Mutations in a minibinder against a Rossellomorea GGDEF domain-containing protein

Target sequence: MKEKVDRELVILANQDDLTGVLNRRAFTRSAEEFVRHNEKGMQHSFLLFDVDHFKQINDTYGHLAGDQVLQDMSTTIQGQLTDKDLFGRYGGDEFAILLVDKGIEASNRFTEQLISSLHSTKSTVPYQVSIGITTFETSTLEELYACCDEALYEAKKAGRNQFKRW

Starting minibinder: SPRRRWSARVLRLQEAFRDREASDFSDPEEREAFLAFLERLRGRPPEDFFALHDAFRMKGPEGFREFRRAFDAAE

The predicted pose of the binder on its target:
Amino acid sequence: MKEKVDRELVILANQDDLTGVLNRRAFTRSAEEFVRHNEKGMQHSFLLFDVDHFKQINDTYGHLAGDQVLQDMSTTIQGQLTDKDLFGRYGGDEFAILLVDKGIEASNRFTEQLISSLHSTKSTVPYQVSIGITTFETSTLEELYACCDEALYEAKKAGRNQFKRW
Amino acid sequence: SPRRRWSARVLRLQEAFRDREASDFSDPEEREAFLAFLERLRGRPPEDFFALHDAFRMKGPEGFREFRRAFDAAE
């Protein structure tokens, strides 16, 4: 009984209610801890992404449909992550991933597969994402976010439904 | 403490941020203030730029106004 209550309190403090991924606070803390303490010699990748035209999806199909899109996307992506990766929701339709031990080529392949898998989901509302990526050995979370935010902007400017690297 | 240096990568990042966000200011005087503030941050550690970037991401131009006010008060 007490163990179930303690687990539910941890879930409420660390998880996004809609999608079950890490909430912003928990993702930020875990990612900052990883970046501060990771060993040199391994490459990792940071991804920042959002759902293309998400406001339009909500306006056209209603907010329940938008919520279902976020849930479908999150479930599909979680199935492609390892237990060492971090996946969180910053808010609205903005999400982040820290891919442990994936350099440039590995993260490109991961991201290509991710975009492809979202095209083939059984969601009743079709959707696409745009993604900003950077690869690092040593950095800060603030730098990683800024790099990926600029790359995400460039992906949208280039026509959406793609990724760009910074 | 020795001043931290801006790497070529971080300089390009600030320039991209400048070009992206300056175009969103409708008021030319505020746009000029924003541009001047970014130049001022080049004399500071790059961590100050990253903090501004985060504030702007969260609140847009209002994030800049709040950040600048706090930054000026701390001087």
């Amino acid at each position: 009984m007490k163990e179930k209550v303690d687990r539910e309190l941890v879930i409420l403090a660390n998880q996004d209610d809609l999608t079950g991924v890490l909430n912003r606070r928990a993702f930020t803390r875990s990612a900052e801890e990883f970046v501060r303490h990771n060993e040199k010699g391994m490459q990792h990748s940071f991804l920042l992404f959002d759902v293309d035209h998400f406001k339009q999806i909500n306006d056209t199909y209603g907010h329940l449909a938008g919520d279902q899109v976020l849930q479908d996307m999150s479930t599909t992506i979680q199935g492609q992550l390892t237990d060492k990766d971090l996946f969180g929701r910053y808010g609205g339709d903005e999400f982040a991933i820290l891919l442990v031990d994936k350099g440039i080529e590995a993260s490109n392949r991961f991201t290509e597969q991710l975009i492809s898998s979202l095209h083939s989901t059984k969601s009743t509302v079709p959707y696409q994402v745009s993604i900003g990526i950077t690869t690092f050995e040593t950095s800060t979370l603030e730098e990683l976010y800024a790099c990926c935010d600029e790359a995400l902007y460039e992906a949208k400017k280039a026509g959406r439904n793609q990724f760009k690297r910074w | 403490s020795p001043r931290r240096r801006w790497s070529a990568r971080v300089l390009r990042l600030q320039e991209a941020f400048r070009d992206r966000e300056a175009s969103d200011f409708s008021d030319p005087e505020e746009r000029e203030a924003f541009l001047a503030f970014l130049e001022r941050l080049r004399g500071r550690p790059p961590e100050d730029f990253f903090a501004l970037h985060d504030a702007f991401r969260m609140k847009g131009p209002e994030g800049f106004r709040e950040f600048r006010r706090a930054f000026d008060a701390a001087e």

All structures here were computer models, and binding effects were predicted from their interfaces rather than measured.

1. With p.Leu13Ala, in the binder's first helix, computed binding went up. Leucine had packed against target Ala146, Cys147, Glu150 and Trp166; alanine kept only Cys147 and Trp166. Binder Arg9, however, gained hydrogen bonds to target Ser139 and the Thr135 backbone, plus a salt bridge to Glu143, which may have outweighed the loss. This candidate became the reference.

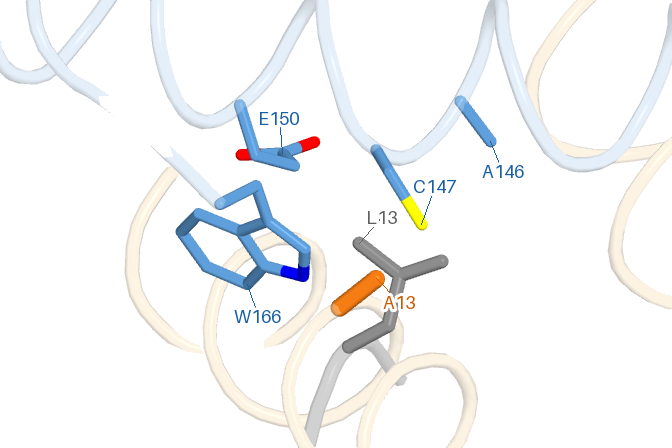
Binder p.Leu13Ala (old side chain gray, new orange) with target Ala146, Cys147, Glu150 and Trp166 (blue). These views use one predicted model apiece and draw its polar contacts as dashes; the text follows the consensus of the predictions, so the two can differ.

2. The first-helix mutation p.Phe17Trp was predicted to be strongly deleterious. Phenylalanine had only grazed target Glu150, and the tryptophan version could not be placed reliably. So slight a contact did little to explain the result.

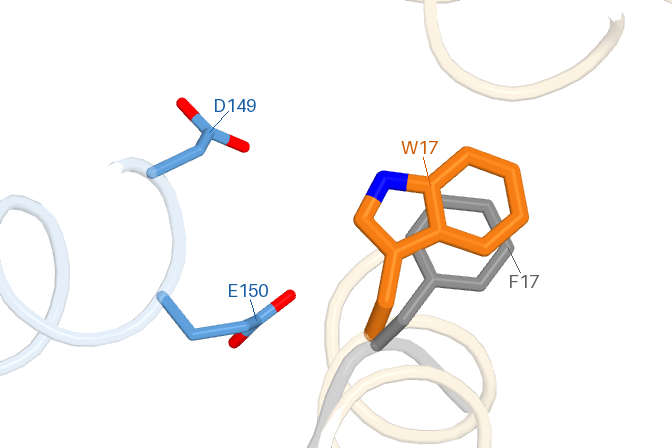
Binder p.Phe17Trp near target Asp149 and Glu150.

3. Computed binding fell sharply with p.Ala16Glu. This first-helix alanine had rested against target Glu150 and Trp166, whereas glutamate left the binding mode uncertain. A longer, negative side chain beside Glu150 was plausibly repelled.

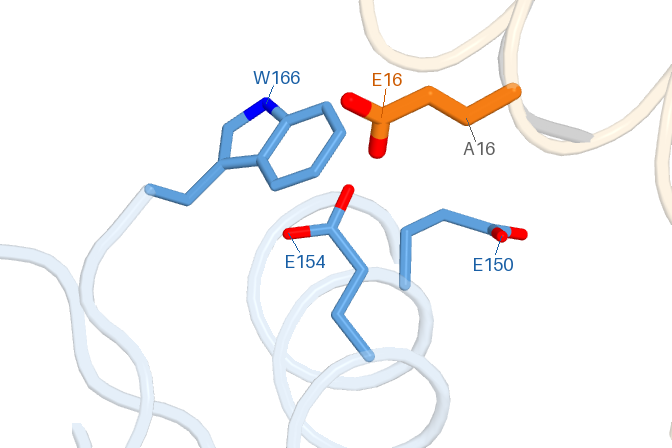
Binder p.Ala16Glu overlaid on the earlier pose, with target Glu150, Glu154 and Trp166.

4. The candidate carrying p.Ala51Ser, in the third helix, was predicted to bind more tightly. Neither residue touched the target consistently, and binder Arg57 lost its packing against target Asp149, so the contacts did not explain the gain. Ser51 joined Ala13 in the reference.

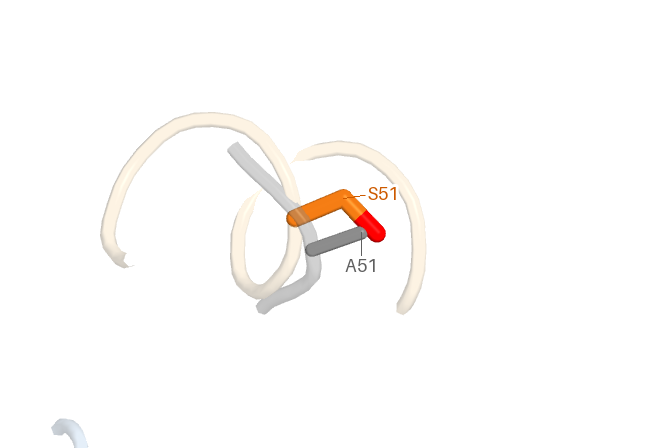
Binder p.Ala51Ser, with no target residue near enough to draw.

5. For p.Arg12Phe, in the first helix, computed binding went far down. Arginine had lain against target Trp166; with phenylalanine, no dependable complex emerged. A rigid ring may have been a poor substitute for a flexible, charged chain.

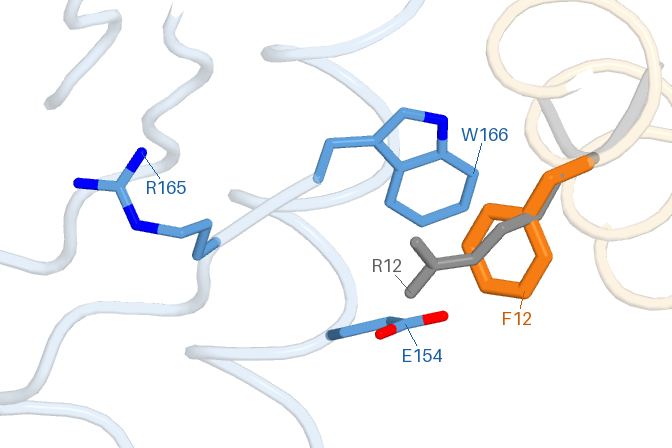
Binder p.Arg12Phe overlaid on the earlier pose, with target Glu154, Arg165 and Trp166.

6. In the third helix, p.His53Phe was predicted to be highly deleterious. Histidine had packed on target Ala146 and Asp149 and hydrogen-bonded to Asp149 and Glu150. The mutant had no convincing placement, perhaps because phenylalanine offered those carboxylates no hydrogen-bond donor.

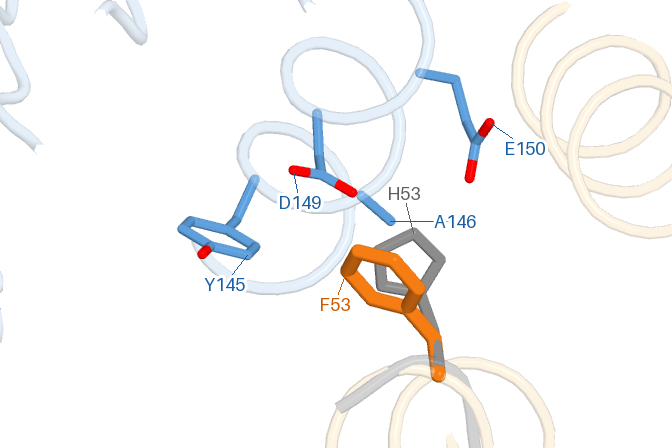
Binder p.His53Phe overlaid on the earlier pose, with target Tyr145, Ala146, Asp149 and Glu150.

7. The mutation p.Ala16Ser was predicted to be beneficial. Serine retained alanine's packing on target Glu150 and Trp166 and added a hydrogen bond to Glu150, as did the backbone of binder Phe17. A small, neutral donor seemed to suit this acidic spot where glutamate had not. The reference now held Ala13, Ser16 and Ser51.

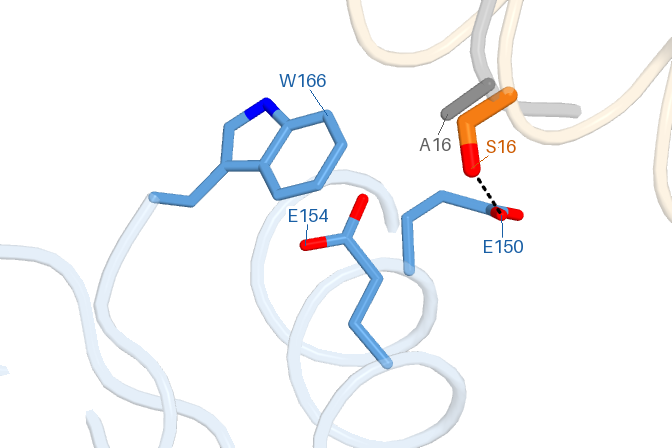
Binder p.Ala16Ser with target Glu150, Glu154 and Trp166.

8. Together, p.Arg9Ala and p.Arg57Gly sent computed binding steeply down. First-helix Arg9 had made polar contacts with target Thr134, Thr135, Ser139, Glu143 and Trp166 and packed on Cys147; third-helix Arg57 had formed a salt bridge with target Asp149. No reliable arrangement remained. Both mutations removed positive charge facing an acidic surface, and glycine can destabilize helices, but their effects could not be separated.

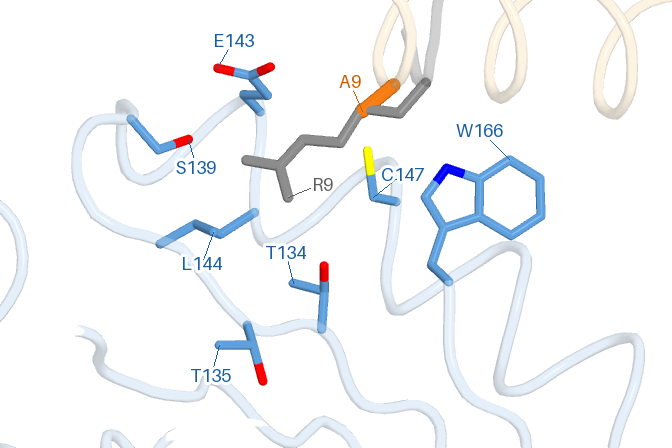
Binder p.Arg9Ala with target Thr134, Thr135, Ser139, Glu143, Cys147 and Trp166.

9. With p.Arg12Tyr, the binder was predicted to bind much more weakly. Arginine's packing on target Trp166 again gave way to an uncertain complex. Tyrosine's hydroxyl brought no rescue, suggesting that ring shape or lost charge was the problem with both aromatics.

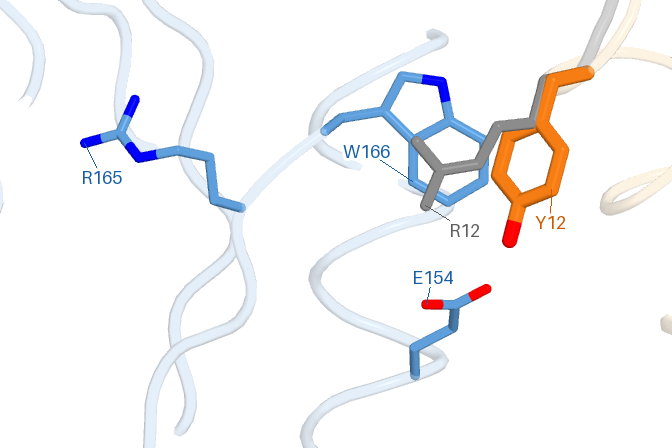
Binder p.Arg12Tyr overlaid on the earlier pose, with target Glu154, Arg165 and Trp166.

10. A large drop in computed binding followed p.Arg20Tyr, in the first helix. Arginine had formed salt bridges with target Asp149 and Glu150 and packed on Tyr153. The mutant docked differently, with its tyrosine against target Met1, Lys2 and Val5. The salt bridges had probably helped hold the original orientation.

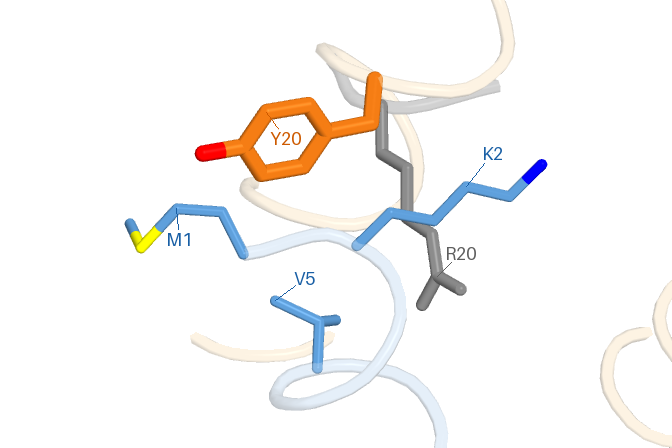
Binder p.Arg20Tyr with target Met1, Lys2 and Val5, the old binder overlaid on the new pose.

11. Combining p.Ala13Leu and p.Asp54Phe raised computed binding greatly. Restored Leu13 again reached target Ala146 and Glu150 as well as Cys147 and Trp166. Third-helix position 54 traded a salt bridge with target Arg24 for packing on Leu141, Glu142 and Tyr145. The binder shifted: its Ser51 hydrogen-bonded to target Glu142, and its Arg9 left target Thr134, Thr135 and Ser139 for Trp166 and the Arg165 backbone. Greater nonpolar burial plausibly helped, though neither mutation could be credited alone. Both entered the reference.

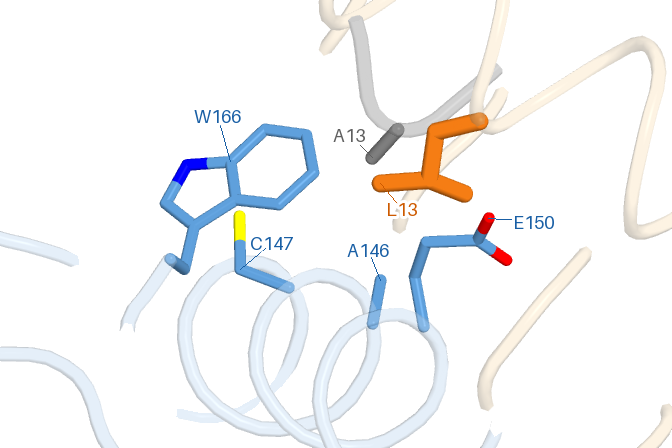
Binder p.Ala13Leu with target Ala146, Cys147, Glu150 and Trp166.

12. The p.Phe54Leu candidate was predicted to bind more weakly. Leucine kept target Tyr145 but lost Leu141 and Glu142, and the hydrogen bonds from binder Arg9 to target Arg165 and from binder Ser51 to target Glu142 disappeared. The broader ring apparently covered this patch better.

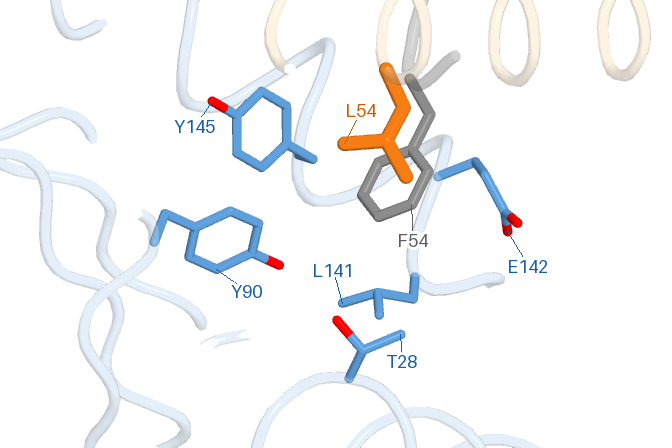
Binder p.Phe54Leu with target Thr28, Tyr90, Leu141, Glu142 and Tyr145.

13. The pair p.Ser16Lys and p.His53Met was predicted to be very deleterious. Lysine replaced serine's hydrogen bond with salt bridges to target Glu150 and Glu154, but methionine kept only Ala146, losing histidine's contacts with Tyr145 and Asp149. Binder Leu13 lost target Ala146 and Cys147, and binder Glu47 approached the like-charged target Glu143. The new salt bridges seemed insufficient compensation, though either mutation could have caused the decline.

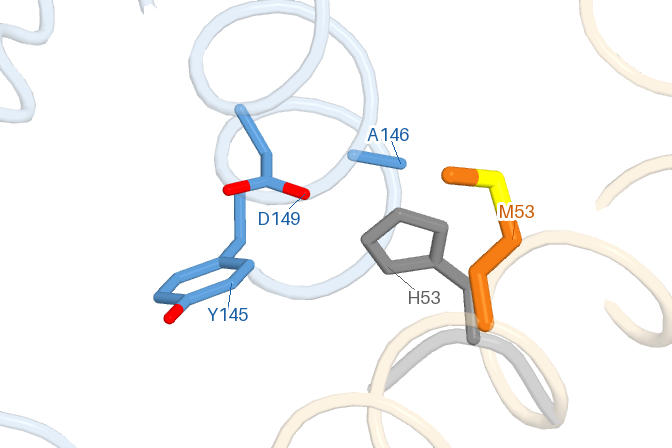
Binder p.His53Met with target Tyr145, Ala146 and Asp149.

14. Computed binding went down heavily with p.Leu13His and p.Arg20Phe together. Leucine's packing around target Cys147 and arginine's salt bridges to target Asp149 and Glu150 gave way to a complex that could not be modelled with confidence. The earlier tyrosine result made position 20 a suspect, but a polar ring at 13 may also have fitted poorly.

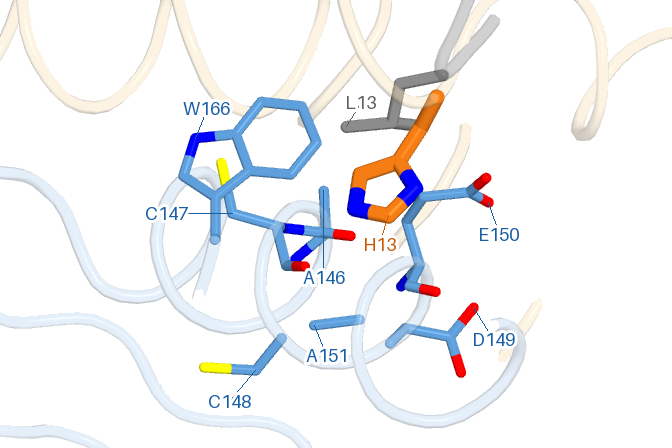
Binder p.Leu13His overlaid on the earlier pose, with target residues including Ala146, Cys147, Glu150 and Trp166.

15. The mutation p.Arg9Gln was predicted to be neutral. Glutamine preserved the packing on target Trp166 but lost the hydrogen bond to the Arg165 backbone. That bond and the positive charge appeared dispensable in this pose, and the reference kept arginine.

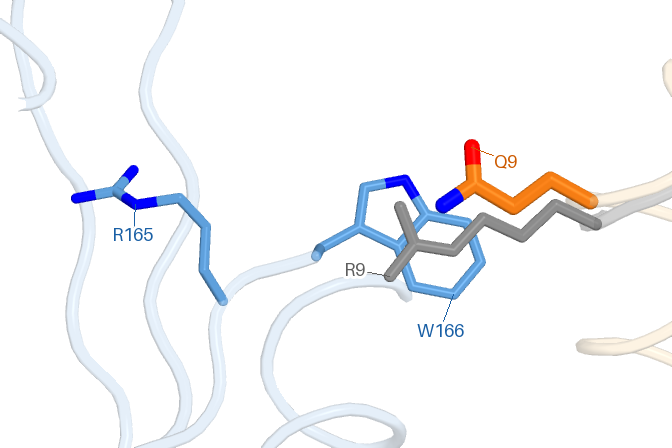
Binder p.Arg9Gln with target Arg165 and Trp166.

16. With p.Phe50His, in the third helix, far weaker binding was predicted. Histidine still touched target Glu142 and Glu143 but lost phenylalanine's contact with Ala146, while binder Arg9 lost its bond to target Arg165. The smaller, more polar ring probably covered this helix face less well.

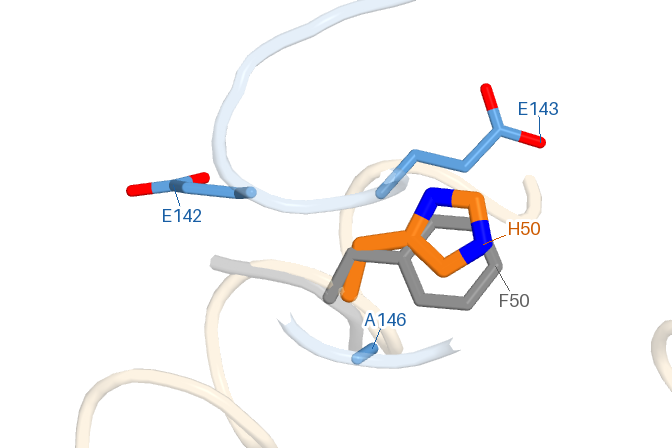
Binder p.Phe50His with target Glu142, Glu143 and Ala146.

The best design was candidate 11, predicted to bind far more tightly than the start through a confidently modelled interface. Its net mutations were p.Ala16Ser, p.Ala51Ser and p.Asp54Phe.

Final sequence: SPRRRWSARVLRLQESFRDREASDFSDPEEREAFLAFLERLRGRPPEDFFSLHFAFRMKGPEGFREFRRAFDAAE

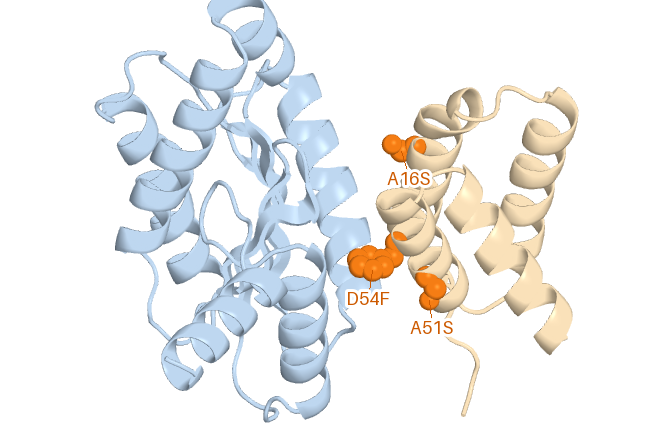
The final complex, with the target pale blue, the binder pale orange and side chains differing from the start as orange spheres.

Overall, the predictions favored a binder whose first and third helices covered the target helix from Leu141 to Tyr153, along with Trp166. Nonpolar packing came from binder Phe50 over target Ala146, Phe54 over Leu141 and Tyr145, and Leu13 against Cys147 and Trp166, although alanine had done better at 13 in the starting context. Binder Met58, never varied, packed on target Arg24, Tyr90 and Tyr145.

The target's acidic residues favored donors and positive charges: binder Arg20 for Asp149 and Glu150, His53 for Asp149, a small serine at 16 for Glu150, and Ser51 for Glu142. Binder Arg57, tested only in a pair, bridged target Glu94 and Asp149, while position 9 accepted arginine or glutamine. The predictions argued against glutamate at binder position 16, the tested aromatics at 12 and 20, tryptophan at 17, phenylalanine at 53, and shrinking the phenylalanines at 50 or 54.